# Mutations in an antibody Fv designed against ThiS

The target was ThiS from Ruminobacter, a small sulfur carrier protein of thiamine biosynthesis.

Target sequence: MIVFVNDEKVETSASSLEELLSGLQGLPEYYSVAVNDEIVPRGTYASCVLKENDCITVFAFMQGG

Starting Fv: VH: QVQLVQSGAEVKKPGASVKVSCKAFGYTSISYLIHWVRQAPGQGLEWVGWINMNRDDTNYAQKFQGRVTMTRDTSISTAYMELSRLRSDDTAVYYCARRGPGMIALAIWGQGTMVTVSS VL: DIQMTQSPSSVSASVGDRVTIACRASESIDFLLNWYQQRPGKAPQLLIYAASNLQSGVPSRFSGSGSGTDFTLTINSLQPEDFATYYCQQYINGPTTFGGGTKLEIK

Predicted starting complex, target first:
């Protein structure tokens, strides 16, 4: 299927957000993900089912640290 | 450089419909959501909804369910928002906006479209 | 829906002053809060995303802080172009919502 990660087209066989993210390179140690501009809680990535042409935003988030 | 350019001001009577357009310029990726946000005179910002530019997927604020329809024409990079059964409290500036790269904040805004509903 | 409460609703200040604007969420939004500036007659412009990140081109006199339910926008050494209305926005789940705005006026 085709999804868009940070505005770039990605062809993937992944069916869940967790699968998609595991195949990406260069992710920061701490990040957040939104699907169609709605935040996905980290513990729920495996249950987030991807749909054709989903808009996925991966961004580094600020943590006190 | 991405720009969103909206259609011109509209004056409507109560009960009518209005359709506002939002055209993207500047070689943007075609895969993004267009958000619509309105602002009544002297009031704050109110989210209306979004449309995914790449498929028939929309999300409307509950207040507008049944009255708003968002559509798109990807061949001309244009989103539309249609609001029906207008009433005087729909008088507002209607903005389209999209997120910036690598963020979920609305970094890119259209110039706004004034819609005036008066008898 | 998550309610966003801004305070104060308006503030008068002079060029060179330091101003702090507060935004409170009705429930935790973690750090997923954005700040916008709107000059009269213009569209809103993004200032800060994810509580504390300055948007490209925003002067360093602007800063954001907070997490959970309580957030602040601080403007150090006000300039004439900073007299505008400021809005916070939550972006965690469901319909995104904006605060009611804070109008910053010249004294």
């Amino acid at each position: 299927m085709i999804v868009f990660v940070n505005d770039e087209k990605v062809e993937t066989s992944a069916s869940s957000l967790e699968e998609l993210l595991s195949g990406l390179q260069g992710l920061p140690e701490y990040y957040s993900v939104a699907v169609n501009d709605e935040i996905v809680p980290r513990g729920t990535y495996a249950s987030c089912v991807l749909k054709e042409n989903d808009c996925i935003t991966v961004f580094a988030f600020m943590q006190g640290g | 450089q991405v720009q969103l350019v909206q259609s011109g001001a509209e004056v409507k009577k109560p009960g009518a419909s209005v359709k506002v357009s939002c055209k993207a310029f500047g070689y943007t990726s075609i895969s993004y959501l267009i958000h619509w946000v309105r602002q009544a005179p002297g009031q704050g910002l109110e989210w209306v909804g979004w449309i995914n530019m790449n498929r028939d997927d929309t999300n409307y604020a509950q207040k507008f369910q049944g009255r708003v329809t968002m559509t798109r024409d990807t061949s001309i990079s244009t989103a539309y928002m249609e609001l029906s059964r207008l009433r005087s409290d729909d008088t507002a500036v209607y903005y389209c906006a999209r997120r910036g790269p690598g963020m979920i904040a609305l970094a890119i805004w259209g110039q706004g479209t004034m819609v005036t509903v008066s008898s | 829906d998550i309610q966003m409460t801004q305070s104060p609703s308006s503030v008068s200040a002079s060029v060179g002053d330091r101003v702090t604007i507060a935004c409170r969420a009705s429930e935790s939004i973690d750090f997923l809060l954005n700040w916008y500036q709107q000059r009269p007659g213009k569209a809103p412009q993004l200032l800060i995303y994810a509580a504390s990140n300055l948007q490209s081109g925003v002067p360093s006199r602007f800063s954001g802080s907070g997490s959970g339910t309580d957030f602040t926008l601080t403007i150090n050494s006000l300039q004439p172009e900073d007299f505008a209305t400021y809005y916070c926005q939550q972006y965690i789940n469901g319909p995104t919502t904006f605060g009611g705005g804070t109008k910053l006026e010249i004294k």

The site combined strand residues, including Phe4, Ala34, Thr57 and Phe59, with loops carrying Asp7, Asn36 to Ile39, Lys51 to Cys55, and Phe61. Numbering is sequential along each chain rather than by an antibody scheme, and binder residues are marked VH or VL. All structures and outcomes here came from computation, and no affinity was measured.

## 1. VL I92Y

VL I92Y was predicted to be harmless, but brought no gain and was not kept. In CDR-L3, the isoleucine had grazed target Glu38 and Ile39, and the tyrosine only brushed Ile39. Although VH Asn54 gained packing against target Phe4, the new ring itself apparently found little to cover.

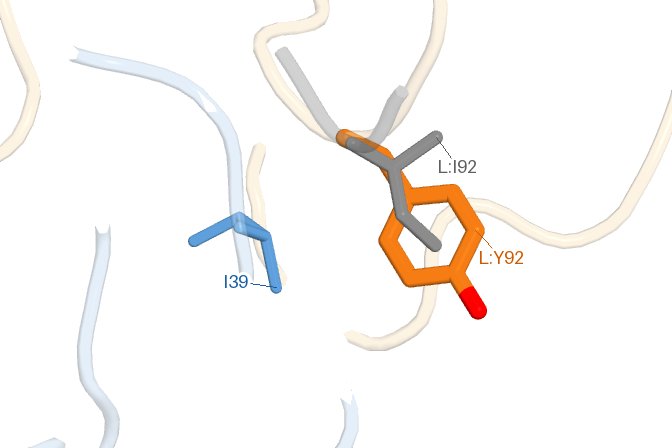
VL I92Y, with the old side chain in gray, the new one in orange and target Ile39 in blue. Here and below, any dashes link polar atoms that lie close in one sampled model; the text goes by what most predictions agree on, which may be fewer bonds.

## 2. VH Y32M

Predicted binding stayed level with VH Y32M, so the starting Fv remained the working design. Both side chains at this CDR-H1 position only skimmed target Cys55. Elsewhere, VH Ile104 gained packing with target Thr57, while VH Arg99 lost its salt bridge to target Asp7.

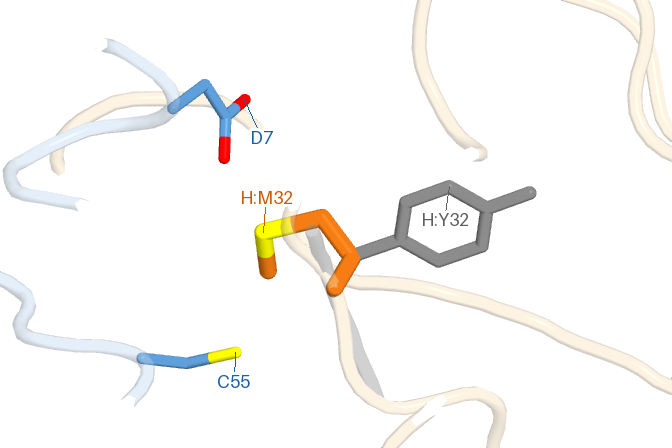
VH Y32M with target Asp7 and Cys55.

## 3. VH S31G

VH S31G was predicted to boost binding and entered the working design. The CDR-H1 serine had rested against target Phe4, whereas glycine made only glancing contact with Phe4, Asp7 and Cys55. VH Ile104 gained packing against target Ala34 and Thr57, and VL Tyr91 lost its packing with target Asp37. Removing the side chain may have let the Fv settle better against the strands.

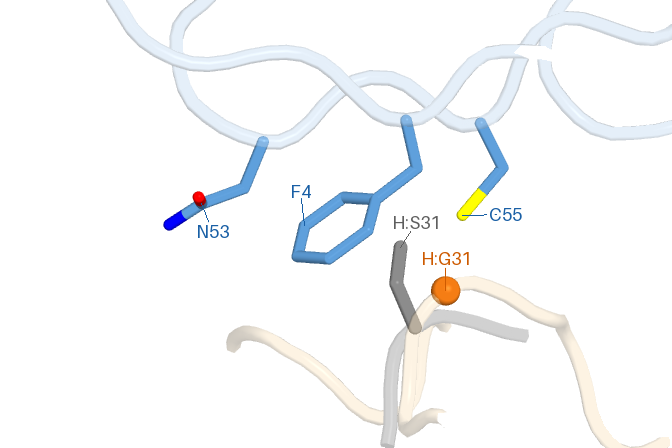
VH S31G with target Phe4, Asn53 and Cys55.

## 4. VH N54Y

The VH N54Y mutation was predicted to be harmful and was dropped. Asparagine and tyrosine at this CDR-H2 position both lay against target Phe4 and Asn53, so the contacts did not explain the loss. The bulky ring may have been harder to accommodate.

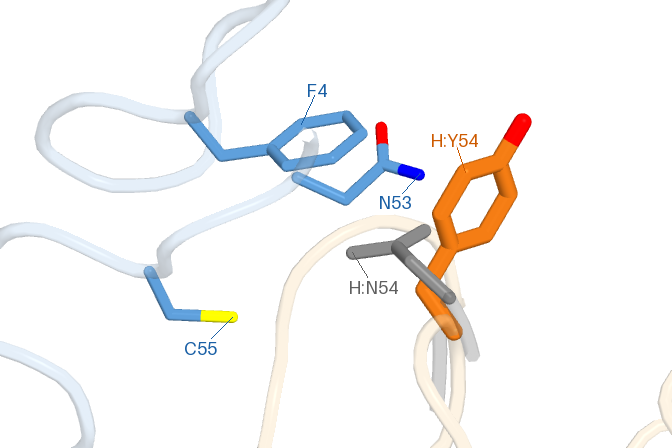
VH N54Y beside target Phe4, Asn53 and Cys55.

## 5. VH L33Q

VH L33Q, in CDR-H1, was predicted to diminish binding and was not retained. Leucine had nestled against target Asn36, Asp37 and Cys55. Glutamine kept only the Asp37 packing, while hydrogen bonding to the Asn36 backbone and, through its own backbone, to Asp37.

Hydrogen bonds from VH Ser29 to the target Asp7 backbone and from VH His35 to target Asp37 disappeared, as did packing between VH Trp50 and target Asn36. The new polar contacts apparently could not replace the leucine's nonpolar fit.

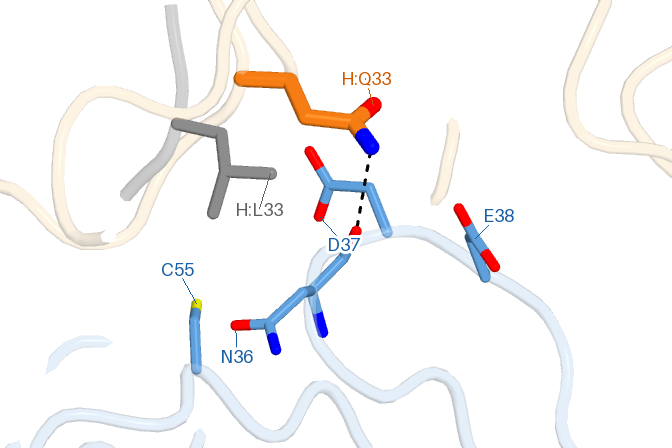
VH L33Q with target Asn36, Asp37, Glu38 and Cys55.

## 6. VL S52R

The prediction for VL S52R was neutral, and the working design was unchanged. The CDR-L2 serine had made no consistent contact, while the longer arginine reached target Met62. That extra packing, near the target's C-terminus, seemed to count for little.

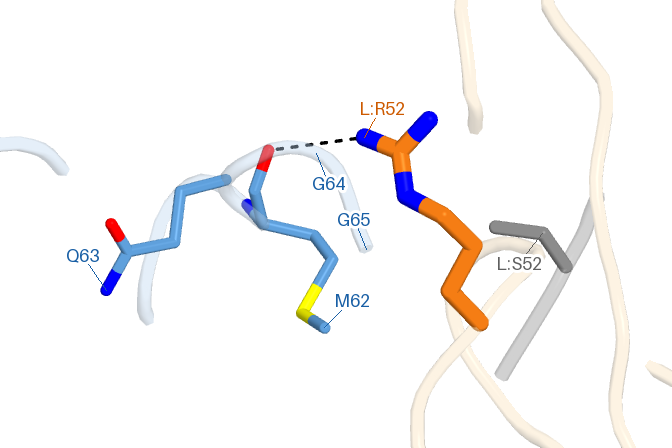
VL S52R with target Met62, Gln63, Gly64 and Gly65.

## 7. VL N53I

VL N53I was predicted to be harmless and was not adopted. Asparagine in CDR-L2 had lightly touched target Phe61 and Met62, and isoleucine sat more firmly against Phe61. A hydrophobic side chain suits an aromatic neighbor, but here the pairing gave no clear advantage.

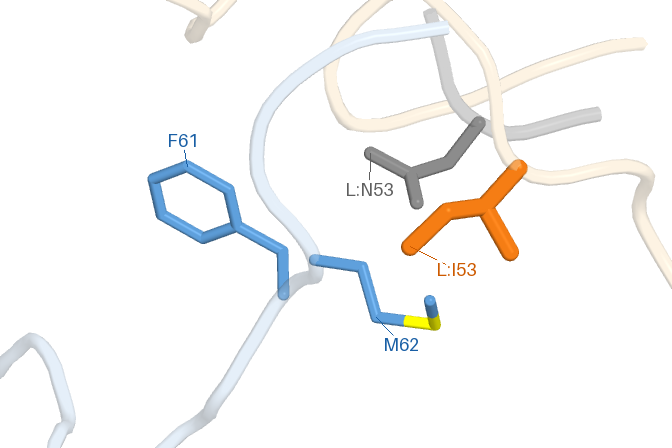
VL N53I beside target Phe61 and Met62.

## 8. VL L32F

A boost in binding was predicted for VL L32F, and this mutant became the working design. In CDR-L1, leucine had packed against target Ile39, whereas phenylalanine spanned Ser32, Ile39 and Phe59. The broad ring probably covered this largely hydrophobic patch more fully.

VL Tyr91 also gained packing with target Ile39. Target Glu38 acquired a hydrogen bond from the VL Gly94 backbone and lost the one from VH Asn59.

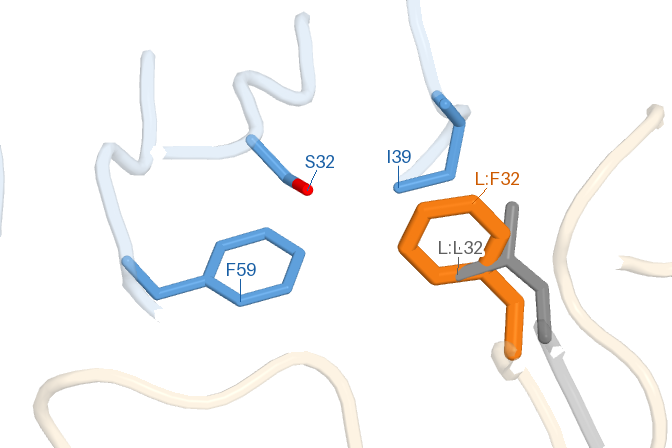
VL L32F with target Ser32, Ile39 and Phe59.

## 9. VH N54A and D56G

Together, VH N54A and D56G in CDR-H2 were predicted to be helpful, and both were carried forward. VH Ala54 preserved the packing against target Phe4 and Asn53 but lacked the asparagine's backbone hydrogen bond to Asn53. VH position 56 had no lasting target contact before or after, and VH Arg55 stopped packing against target Lys51.

These contacts did not account for the gain. The smaller residues may have eased the loop's conformation, but neither mutation was tested alone.

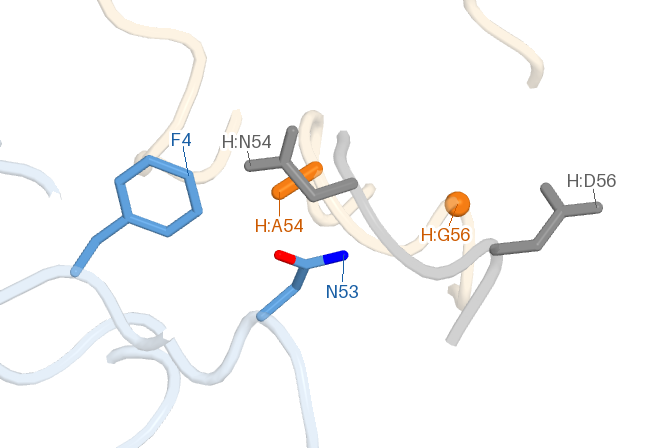
VH N54A and D56G with target Phe4 and Asn53.

## 10. VH R55S

VH R55S was predicted to boost binding and was kept. The CDR-H2 arginine had formed a salt bridge with target Asp54 and a hydrogen bond to the Glu52 backbone, while serine merely grazed Glu52 and Asn53.

In exchange, VH Trp50 hydrogen bonded to target Glu38, and VH Asp57 formed a salt bridge with target Lys51, though it also approached the like charge of target Asp54. The shorter side chain may have allowed the surrounding loop a better overall fit.

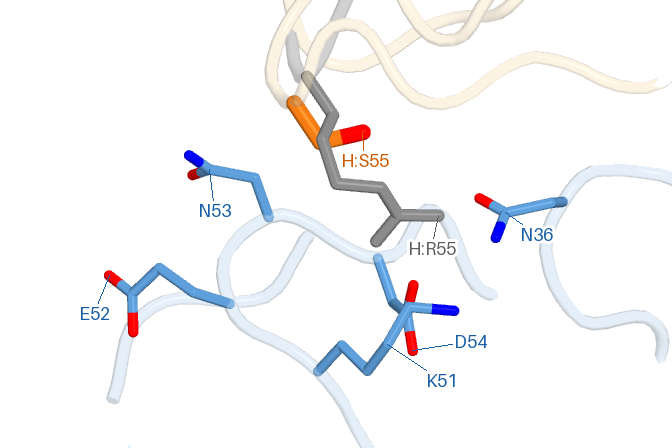
VH R55S with target Asn36 and Lys51 to Asp54.

## 11. VH S29K

Little change in binding was predicted for VH S29K, which was left out. The CDR-H1 serine had brushed target Phe4 and Asp7, and lysine instead formed a salt bridge with target Glu8. Ion pairs at an interface rim compete with water, which may explain the lack of benefit.

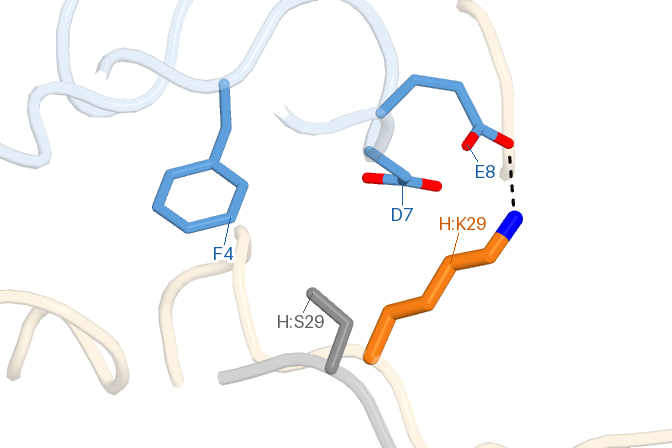
VH S29K with target Phe4, Asp7 and Glu8.

## 12. VH N59S

VH N59S was predicted to be harmless, and the working design kept its asparagine. That CDR-H2 residue had hydrogen bonded to target Glu38, which the shorter serine scarcely reached. The bond therefore appeared dispensable, perhaps because VH Trp50 also engaged the glutamate.

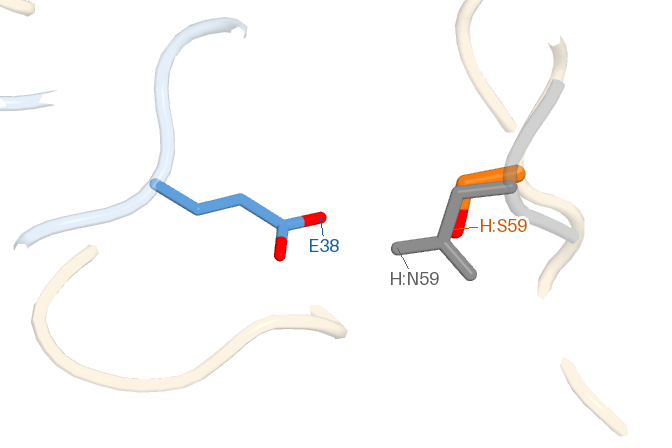
VH N59S beside target Glu38.

## 13. VH L33S and N52S

The combination of VH L33S and N52S was predicted to be harmful, and neither was retained. In CDR-H1, VH Ser33 traded the leucine's packing against target Asn36, Asp37 and Cys55 for a hydrogen bond to Asp37. In CDR-H2, VH Ser52 lost the asparagine's hydrogen bonds to target Asn36 and the Asn53 backbone, and only skimmed Cys55.

VH Ile30 gained packing with target Phe4, and VH Asp57 no longer sat close to target Asp54. However, VH Trp50 lost its bond to target Glu38, and VH Ile104 its packing with target Thr57. The serines probably left this region underfilled, although their effects could not be separated.

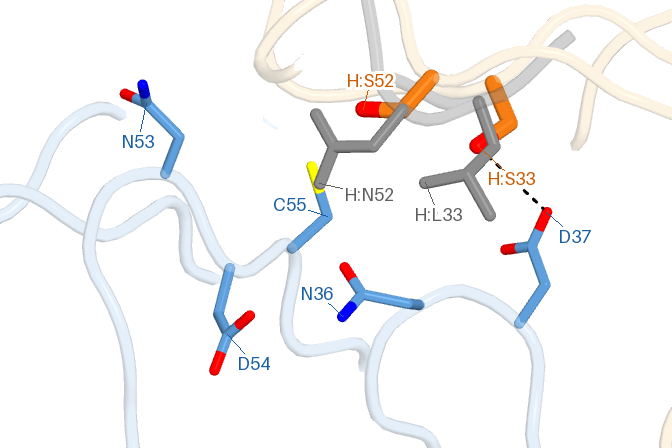
VH L33S and N52S with target Asn36, Asp37 and Asn53 to Cys55.

## 14. VH N52M

VH N52M was predicted to diminish binding and was discarded. Methionine lay against target Asn36 but did not reproduce the asparagine's hydrogen bonds to that residue and the Asn53 backbone. VH Trp50 lost its bond to target Glu38, and VH Asp57 parted from target Lys51 and Asp54, while VH Ile30 gained packing with target Phe4. This single mutation suggested that the position needed a compact side chain with well-placed polar groups.

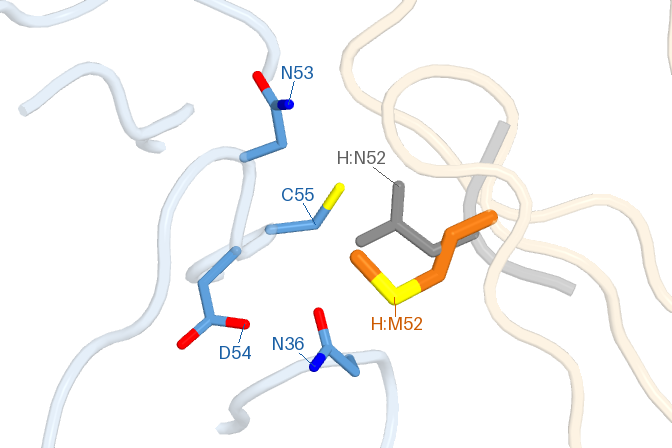
VH N52M with target Asn36 and Asn53 to Cys55.

## 15. VL N53F

With VL N53F, predicted binding was essentially unchanged, and the mutation was not kept. In this background the CDR-L2 asparagine already rested against target Phe61, and phenylalanine did the same. As with isoleucine, greater hydrophobicity seemed to add little.

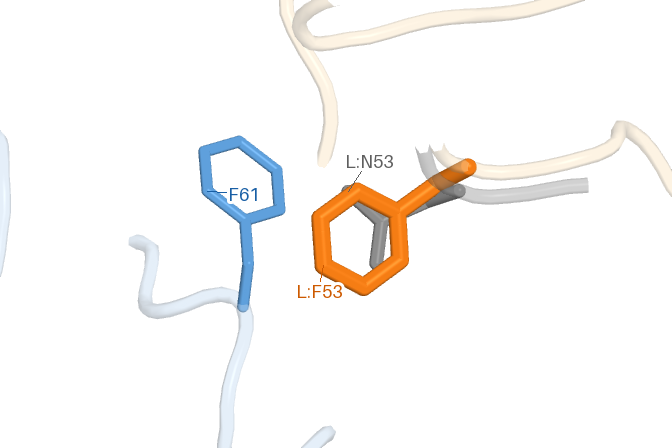
VL N53F beside target Phe61.

## 16. VH D57K

The charge reversal VH D57K was predicted to be harmless and was not adopted. The CDR-H2 aspartate had paired with target Lys51 while lying near the negatively charged Asp54, whereas lysine only brushed target Asn36. Losing an attraction and a repulsion together may have roughly balanced out.

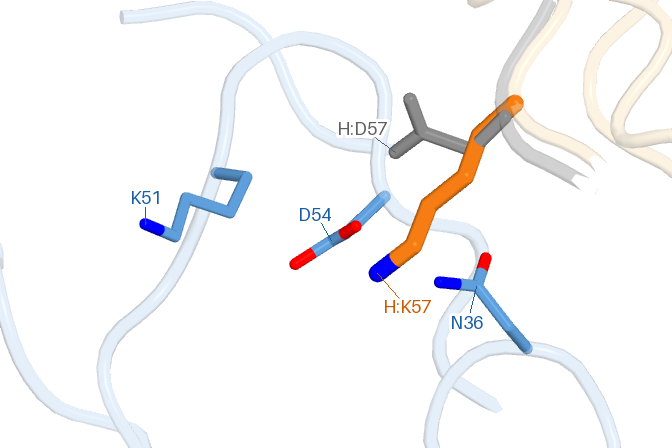
VH D57K with target Asn36, Lys51 and Asp54.

## The final design

The best design carried VH S31G, N54A, R55S and D56G together with VL L32F. It was predicted to be far better than the starting Fv, and its interface was modelled with confidence.

Final Fv: VH: QVQLVQSGAEVKKPGASVKVSCKAFGYTSIGYLIHWVRQAPGQGLEWVGWINMASGDTNYAQKFQGRVTMTRDTSISTAYMELSRLRSDDTAVYYCARRGPGMIALAIWGQGTMVTVSS VL: DIQMTQSPSSVSASVGDRVTIACRASESIDFFLNWYQQRPGKAPQLLIYAASNLQSGVPSRFSGSGSGTDFTLTINSLQPEDFATYYCQQYINGPTTFGGGTKLEIK

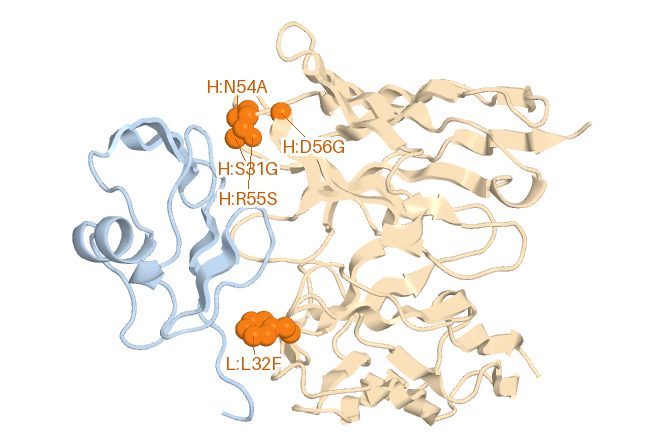
The final complex, with ThiS in pale blue, the Fv in pale orange and side chains that differ from the start as orange spheres.

## What the predictions favored against ThiS

Around target Asn36 and Asp37, the predictions favored a nonpolar leucine at VH 33 and a hydrogen-bonding asparagine at VH 52. The target's acidic residues were met by VH Arg98 and Arg99 at Asp7, VH Arg99 and His35 at Asp37, and VH Trp50 at Glu38, although these binder positions were never varied.

The hydrophobic patch at target Ile39 and Phe59 favored an aromatic ring at VL 32, with VH Ile104 covering the neighboring strand surface. Near target Phe4 and the Lys51 to Cys55 loop, small residues fared best: glycine at VH 31, serine at VH 55, and alanine at VH 54 in combination with glycine at VH 56.

The predictions argued against polar replacements for VH Leu33, loss of the VH Asn52 hydrogen bonds, and a bulky ring at VH 54. Extra packing against target Phe61 or Met62, or a salt bridge to target Glu8, was tolerated but brought no predicted gain in binding.